The binder, an antibody Fv, covers a short helix and its flanking loops on a putative beta-lactamase-inhibitor-like, PepSY-like protein from Sphingobacteriaceae. All structures and binding effects described here are computed, not measured.

Target sequence: MMKNTFKILPALLLFSASLHASPPNRFDEEVVMSTTLFDHKPVVQVSLPKTALAFIQKHFGKTAVREVKAKKSPTPQGTFYEVKLADDTEIDFGKAGNWIEAKAEEPNKLPTSFFPGAIQAYLKKKFSGIGVESIDKSAAGYKLELTNDTKLYFNANGGFLRKKK

Starting design: VH: QVQLVQSGAEVKKPGSSVKVSCKASGYTFTDYILHWVRQAPGQGLEWMGIILPTLRLIYYNQRFKGRVTITADESTSTAYMELSSLRSEDTAVYYCARDDPVADTILYWGQGTLVTVSS VL: DIVMTQTPLSLSVTPGQPASISCRSSQSVLNSEGNTYLHWYLQKPGQSPQLLIYKVSNRLSGVPDRFSGSGSGTDFTLKISRVEAEDVGVYYCMQSLDALSTFGQGTKLEIK

Predicted starting complex, target first:
Amino acid sequence: MMKNTFKILPALLLFSASLHASPPNRFDEEVVMSTTLFDHKPVVQVSLPKTALAFIQKHFGKTAVREVKAKKSPTPQGTFYEVKLADDTEIDFGKAGNWIEAKAEEPNKLPTSFFPGAIQAYLKKKFSGIGVESIDKSAAGYKLELTNDTKLYFNANGGFLRKKK
Amino acid sequence: QVQLVQSGAEVKKPGSSVKVSCKASGYTFTDYILHWVRQAPGQGLEWMGIILPTLRLIYYNQRFKGRVTITADESTSTAYMELSSLRSEDTAVYYCARDDPVADTILYWGQGTLVTVSS
Amino acid sequence: DIVMTQTPLSLSVTPGQPASISCRSSQSVLNSEGNTYLHWYLQKPGQSPQLLIYKVSNRLSGVPDRFSGSGSGTDFTLKISRVEAEDVGVYYCMQSLDALSTFGQGTKLEIK
């Protein structure tokens, strides 16, 4: 009987009296999320976009998330979320959950599965067997740092531009 | 086939706690987001939180002010939702539900668990 | 929190006639890859909710083609071209842009 009788709740139309206090705290606070085996609840959550969650799960596998911080960004295109994984890999995301930067902690290396296909092909052809320590994405293109300290620069379409040691 | 089988109905007194279980089968339990959603009698759906075991992440609806605890036992493929300091307005059907990575939203629902809070 | 507002909250439809349900989000639910995380559920009497349409306009397999979804920005619509008796229930829009999901209030559809 009770399961078969539903009313549309007018109370949902009346909530939000406290909404005007919420937005500033989310942009200006850093909140650490602990991964200590599901027992830890943070005081203030940093809500990652579903795009960012899916990206981490797809490309970084079963590495637990150790820390999520929200950052002030002077631009709409800048880093809004910093994620640190249990292996000290750092991944930066924009406000919409787009990845911006990834950096592995030595002696680890990044997976390359999220790099543009042209960059993956270039690395396989010219730098087989050498890992990538970091990648930065901007509107102009990509900057990579390899584990042998070589820096590679690519345009926004993944075309190679130059190498620097 | 994906199945989510929840524990049975419960009657609780105000101020106590309830722990609802959700046994998952038919998929790799740790690879998918599991949601908890409740529905008070005659009311709409209210999202309570998620667990993503692969990343060791749990998110809560802050409206519950720390009264919700979501856990998982990976060895039994079972998730749990505990609601503490129960009040009469916590009377609801509580659902566990699995996310789908193609749809990026809930696709599979448990049968629901009625929790009644009355003195 | 992203607030989802449905209109109307209740509607009564003669069988065979169309129905339309609106959902408005308090902010964009579009991600950087061009996906819009707006979904529609139906809860039939005595049942768990079921997914009908995901990401604005994608019908789940087995959902009749008389159901369609549309919209952009913050304004979305679920349409039923010809309402049938089996369509009775409560319809919810829902967003899943980030880890914190929200449902609309629901729209109860009845047959007159």

Binder residues carry H: for the heavy chain or L: for the light chain, and target residues have no prefix. Numbering is sequential along each chain. Each mutant is made from and compared with the current lead, initially the starting design.

## H:I33F

Would H:I33F in CDR-H1 be a step backward for this binder?

Result: No, it is a predicted step forward and becomes the current lead. Isoleucine rests against K50 alone, whereas phenylalanine spans K50, L53 and Q57. As the pose shifts, H:L52 meets L53 and H:L55 loses its packing against V65. The broad ring probably covers this face of the helix more fully.

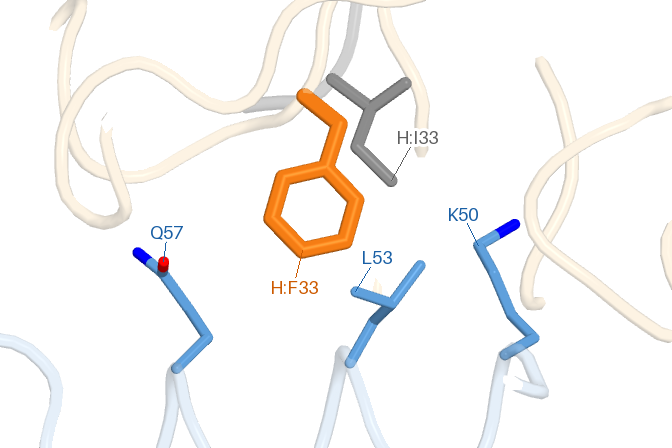
H:I33F beside K50, L53 and Q57, with the old side chain gray, the new one orange and target residues blue. These views use one predicted model apiece and draw its polar contacts as dashes; the text counts only contacts that most of the models share.

## L:A99Y

Does L:A99Y in CDR-L3 sacrifice binding strength?

Result: Yes, a great deal of predicted strength is lost, so alanine stays. Its backbone hydrogen-bonds to S47 and to the backbone of L48. The mutant cannot be placed reliably, but such a close approach may leave no room for tyrosine.

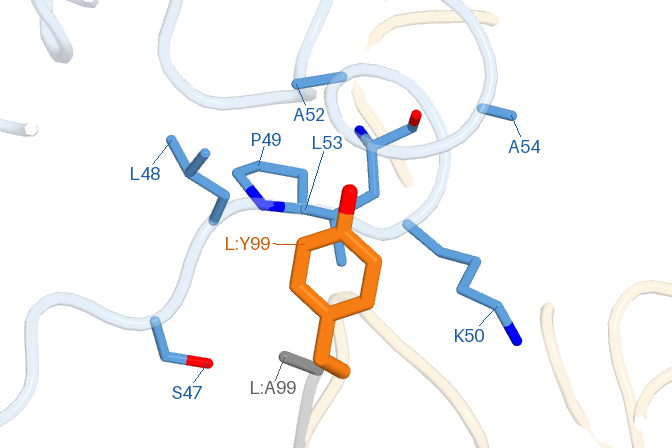
L:A99Y laid onto the earlier pose, near the target stretch from S47 to K50.

## L:D98E

With L:D98E in CDR-L3, does the mutant bind less or more avidly than the current lead?

Result: Less avidly, by prediction, and it is set aside. Both acids hydrogen-bond to S47 and touch P49, but glutamate no longer packs against S47. Its extra length may cause the accompanying shift, which takes H:Q62 off Q45 while restoring H:L55 packing against V65.

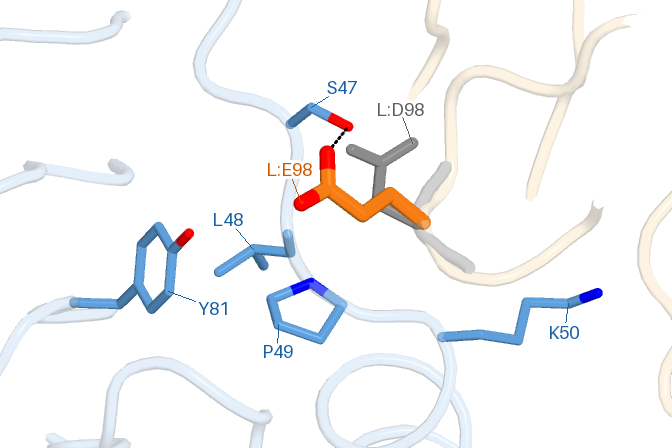
L:D98E near S47 and P49, with the old binder laid onto the new pose.

## H:L55N and L:S32E

Is H:L55N in CDR-H2, together with L:S32E in CDR-L1, an upgrade?

Result: No, a predicted downgrade, and neither is kept. H:N55 retains the backbone bond to V65 and adds one to G61, but lacks leucine's contact with I56. L:E32 forms a salt bridge with K95, and L:N31 engages A96. Lost hydrophobic packing may outweigh these polar gains, though the two substitutions cannot be judged separately.

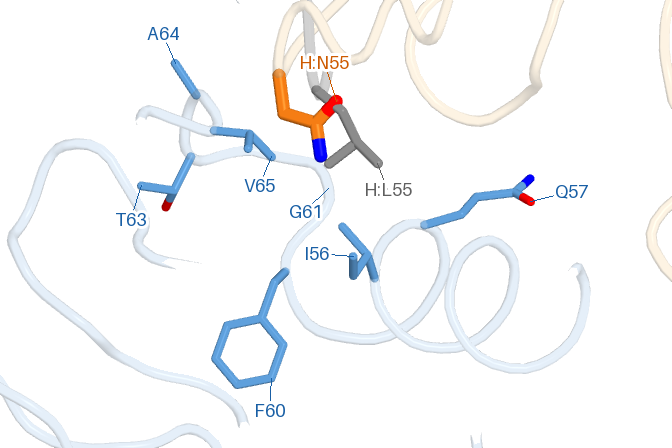
H:L55N among I56, G61 and V65.

## H:R56W

Does H:R56W in CDR-H2 make this a weaker binder?

Result: Yes, it is predicted to be far weaker, and arginine remains. Arginine lies against F38 and A64, where a rigid indole may fit less easily than a flexible chain. With no dependable pose for the mutant, that is only an inference.

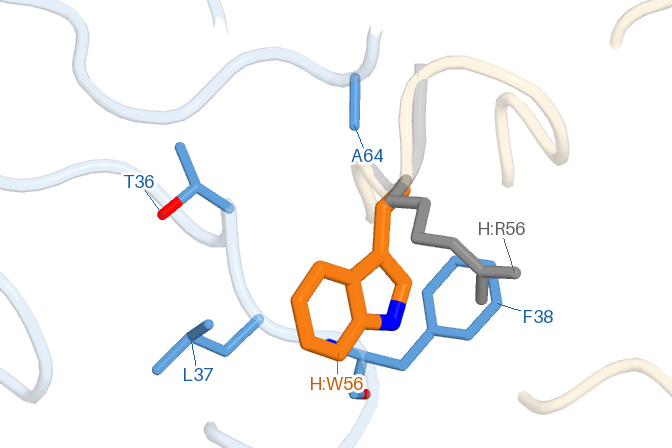
H:R56W laid onto the earlier pose, beside F38 and A64.

## L:Y37R

Which direction does binding move with L:Y37R in CDR-L1?

Result: Predicted binding moves sharply downward, so tyrosine stays. It lies against K50 and hydrogen-bonds to T51. The mutant's placement is uncertain, but replacing an aromatic surface with a positive charge beside a lysine is plausibly unfavorable.

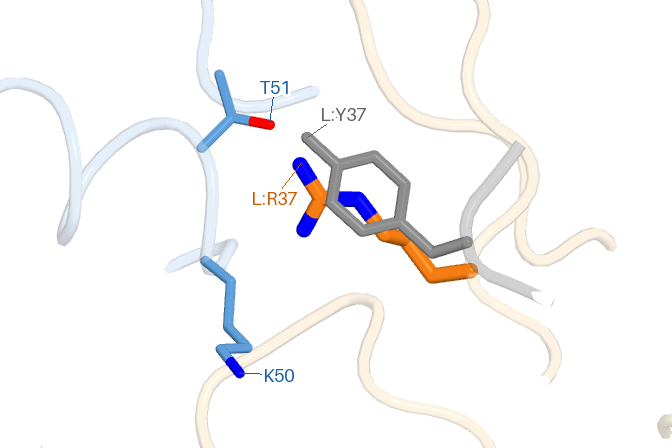
L:Y37R next to K50 and T51.

## L:L97F

Would L:L97F in CDR-L3 be a step backward?

Result: No, a computed step forward, making this the current lead. The backbone bond to K50 persists, and the ring adds packing against P49 and A96, probably helping by bridging two target loops. In the adjusted pose, L:S32 bonds to the A96 backbone and H:Y59 reaches L53, while H:Q62 leaves Q45.

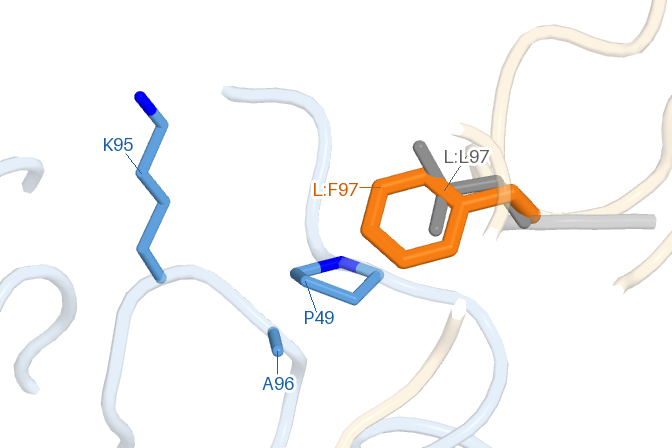
L:L97F with P49, K95 and A96.

## H:L57F and L:D98M

Does pairing H:L57F in CDR-H2 with L:D98M in CDR-L3 sacrifice binding strength?

Result: No, predicted strength improves, and both enter the current lead. Where leucine touched V65, H:F57 meets L48 and L53. L:M98 gives up the hydrogen bond to S47 and lies along S47, L48 and P49. Neighboring contacts with L53 and Q57 rearrange, and H:Y59 loses its bond to V46. Better nonpolar coverage around L48 may explain the gain, but neither substitution can take sole credit.

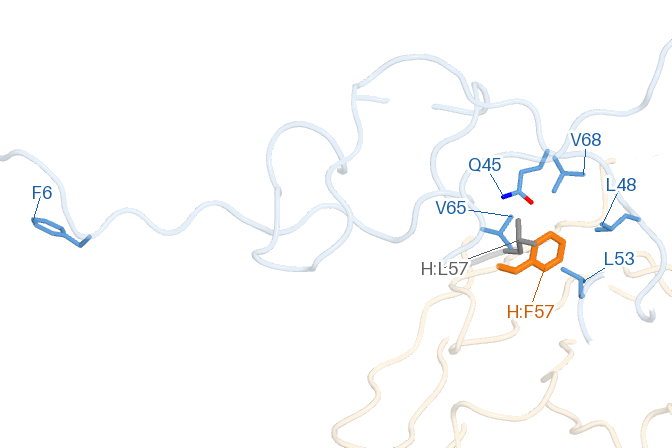
H:L57F near L48, L53 and V65.

## H:T30A

Does the H:T30A mutant, altered in CDR-H1, bind less or more avidly?

Result: About equally avidly, as modelled, so the current lead stands. Threonine only grazes Q57, and alanine makes no lasting contact, suggesting there is little to lose here.

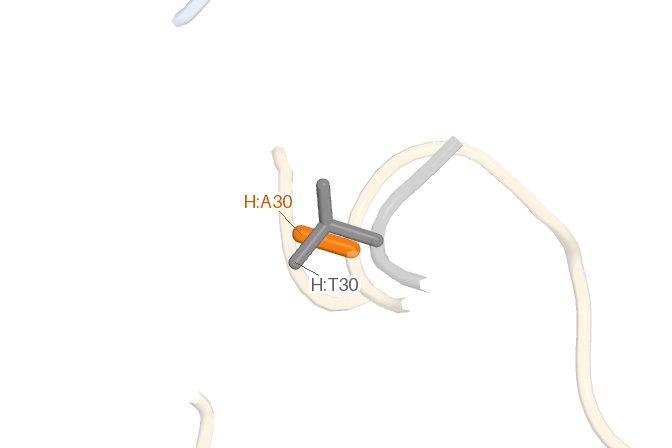
H:T30A, with no target residue close enough to draw.

## H:T30A and H:T54S

Is H:T30A an upgrade when joined by H:T54S in CDR-H2?

Result: No, more of a predicted sidegrade, and neither is carried forward. H:A30 just brushes Q57. H:S54 trades packing against G61 for a hydrogen bond to Q57, and H:I50 meets K50. The gains and losses appear to balance.

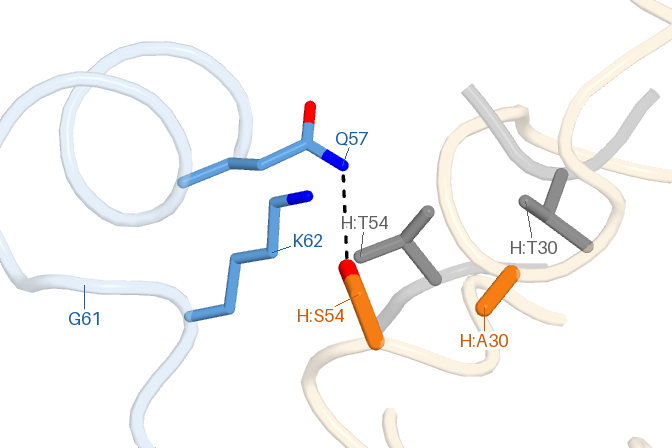
H:T54S and H:T30A with Q57, G61 and K62.

## H:P101T

Does H:P101T in CDR-H3 make this a weaker binder?

Result: No, it is predicted to be a stronger one and becomes the current lead. Neither residue touches the target consistently, so contacts do not explain the gain. The pose shifts, and removing proline's backbone constraint may let the loop settle differently.

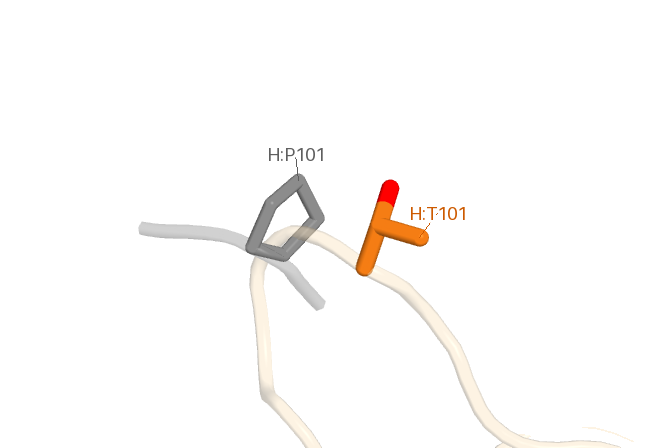
H:P101T, with no target residue near enough to show.

## H:F33H

Which direction does binding move with H:F33H in CDR-H1?

Result: Downward in the prediction, so phenylalanine is retained. Histidine still touches L53 but loses K50, and H:L55 slips off L53. Like isoleucine, this smaller, more polar ring seems to cover the helix less well than phenylalanine.

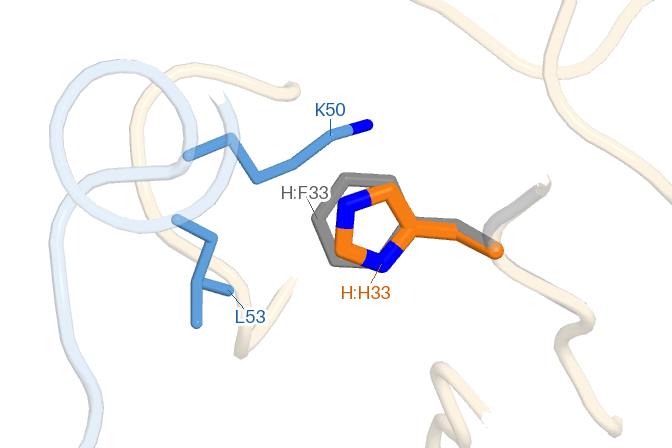
H:F33H beside K50 and L53, with the old binder laid onto the new pose.

## L:F97K

Would L:F97K in CDR-L3 be a step backward?

Result: Yes, predicted binding worsens greatly, and the mutant is dropped. The backbone bond to K50 survives, but packing against P49 and A96 disappears, and H:F57 parts from L48. A flexible, charged side chain is probably a poor replacement for a ring between these nonpolar residues.

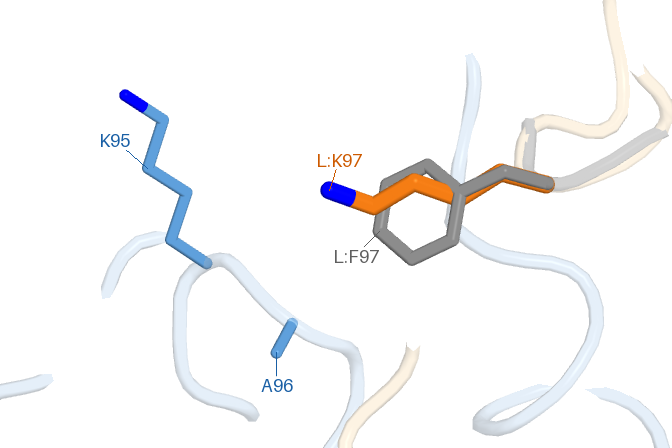
L:F97K near K95 and A96, with the old binder laid onto the new pose.

## L:N31V and L:S32H

Do L:N31V and L:S32H, both in CDR-L1, sacrifice binding strength?

Result: No, computed strength is roughly preserved, and the current lead is unchanged. Valine loses asparagine's hydrogen bond to T51. Histidine packs against T51 instead of A96 and N98, while still bonding to the A96 backbone. One substitution may compensate for the other.

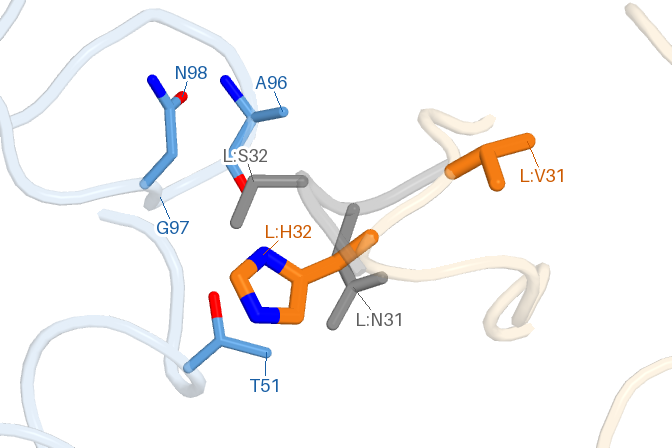
L:N31V and L:S32H near T51, A96 and N98, with the old binder laid onto the new pose.

## H:T54S

With H:T54S alone, does the mutant bind less or more avidly?

Result: It is expected to bind about equally avidly, and threonine stays. Serine again exchanges the G61 contact for a hydrogen bond to Q57, apparently an even trade.

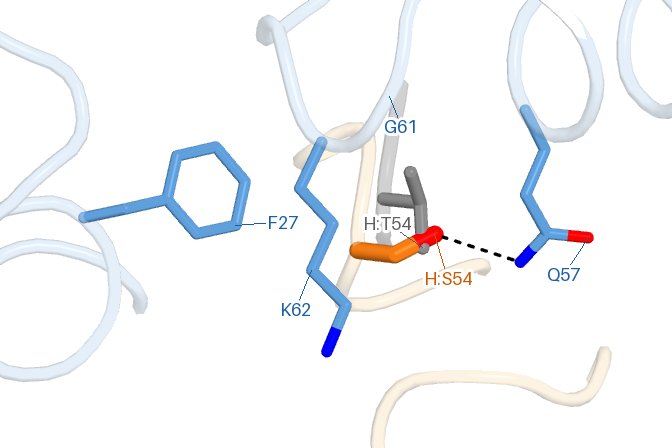
H:T54S beside Q57, G61 and K62.

## H:T54L

Is H:T54L an upgrade?

Result: No, a predicted sidegrade, and it is not adopted. Leucine leans on Q57 rather than G61, while H:L52 leaves Q57 and H:A72 reaches F38. This position seems to tolerate both small polar and larger aliphatic side chains.

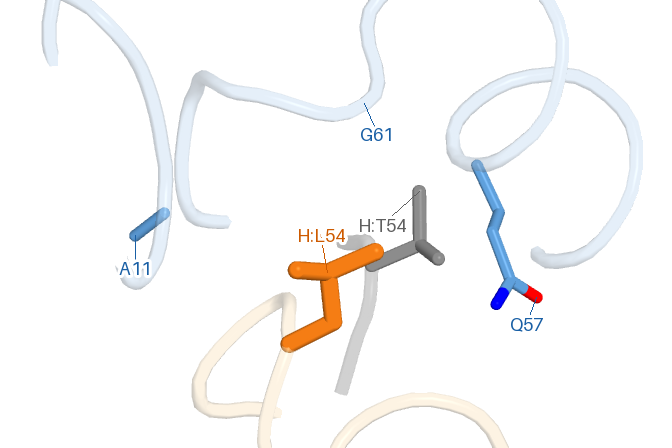
H:T54L with Q57 and G61.

## H:R56L and L:N31Y

Do H:R56L in CDR-H2 and L:N31Y in CDR-L1 make this a weaker binder?

Result: Yes, weaker as modelled, and both are discarded. H:L56 keeps A64 but loses F38, while L:Y31 swaps the T51 hydrogen bond for packing against A96. Either loss could contribute, although the earlier L:N31V and L:S32H pair tolerates losing that bond.

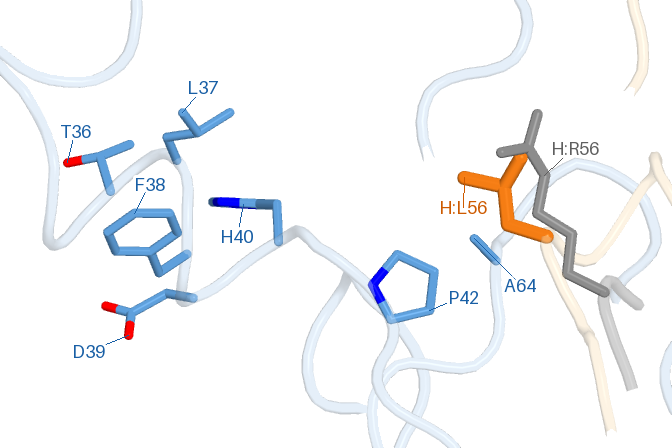
H:R56L near F38 and A64.

## The overall best design

The best design carries H:I33F, H:L57F, H:P101T, L:L97F and L:D98M. It is predicted to bind far better than the start, and its interface is modelled with confidence.

Final design: VH: QVQLVQSGAEVKKPGSSVKVSCKASGYTFTDYFLHWVRQAPGQGLEWMGIILPTLRFIYYNQRFKGRVTITADESTSTAYMELSSLRSEDTAVYYCARDDTVADTILYWGQGTLVTVSS VL: DIVMTQTPLSLSVTPGQPASISCRSSQSVLNSEGNTYLHWYLQKPGQSPQLLIYKVSNRLSGVPDRFSGSGSGTDFTLKISRVEAEDVGVYYCMQSFMALSTFGQGTKLEIK

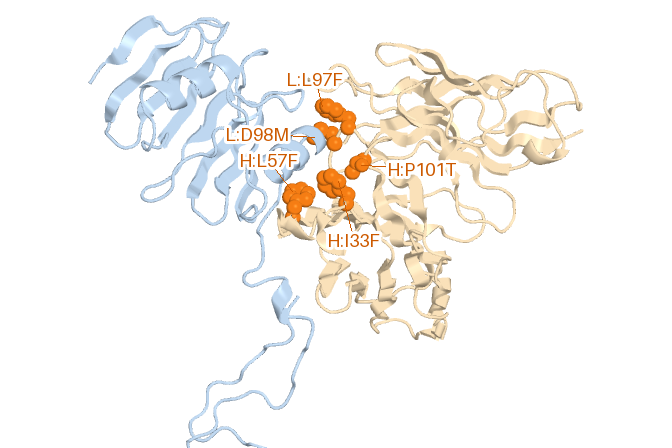
The final complex, with the target pale blue, the binder pale orange and side chains that differ from the start as orange spheres.

The predictions favor broad nonpolar coverage of the target from L48 to L53. Phenylalanine suits H:33, against K50 and L53, and L:97, between P49 and A96. H:F57 and L:M98 are favored as a pair around L48. Threonine is preferred to proline at H:101 despite making no steady contact.

They also favor keeping the surroundings of K50, including the salt bridge from H:D99 and tyrosine at L:37, along with a small L:A99 where the backbones meet. Hydrophobic H:L55 against I56 and long, flexible H:R56 against F38 and A64 appear worth retaining, though part of that evidence comes from paired substitutions. H:30 and H:54 tolerate the replacements tried.

The changes to avoid, by prediction, are bulky rings at L:99 or H:56, positive charges at L:37 or L:97, histidine at H:33 and a longer acid at L:98. New hydrogen bonds or salt bridges bring no predicted advantage in the mutants that give up packing alongside them.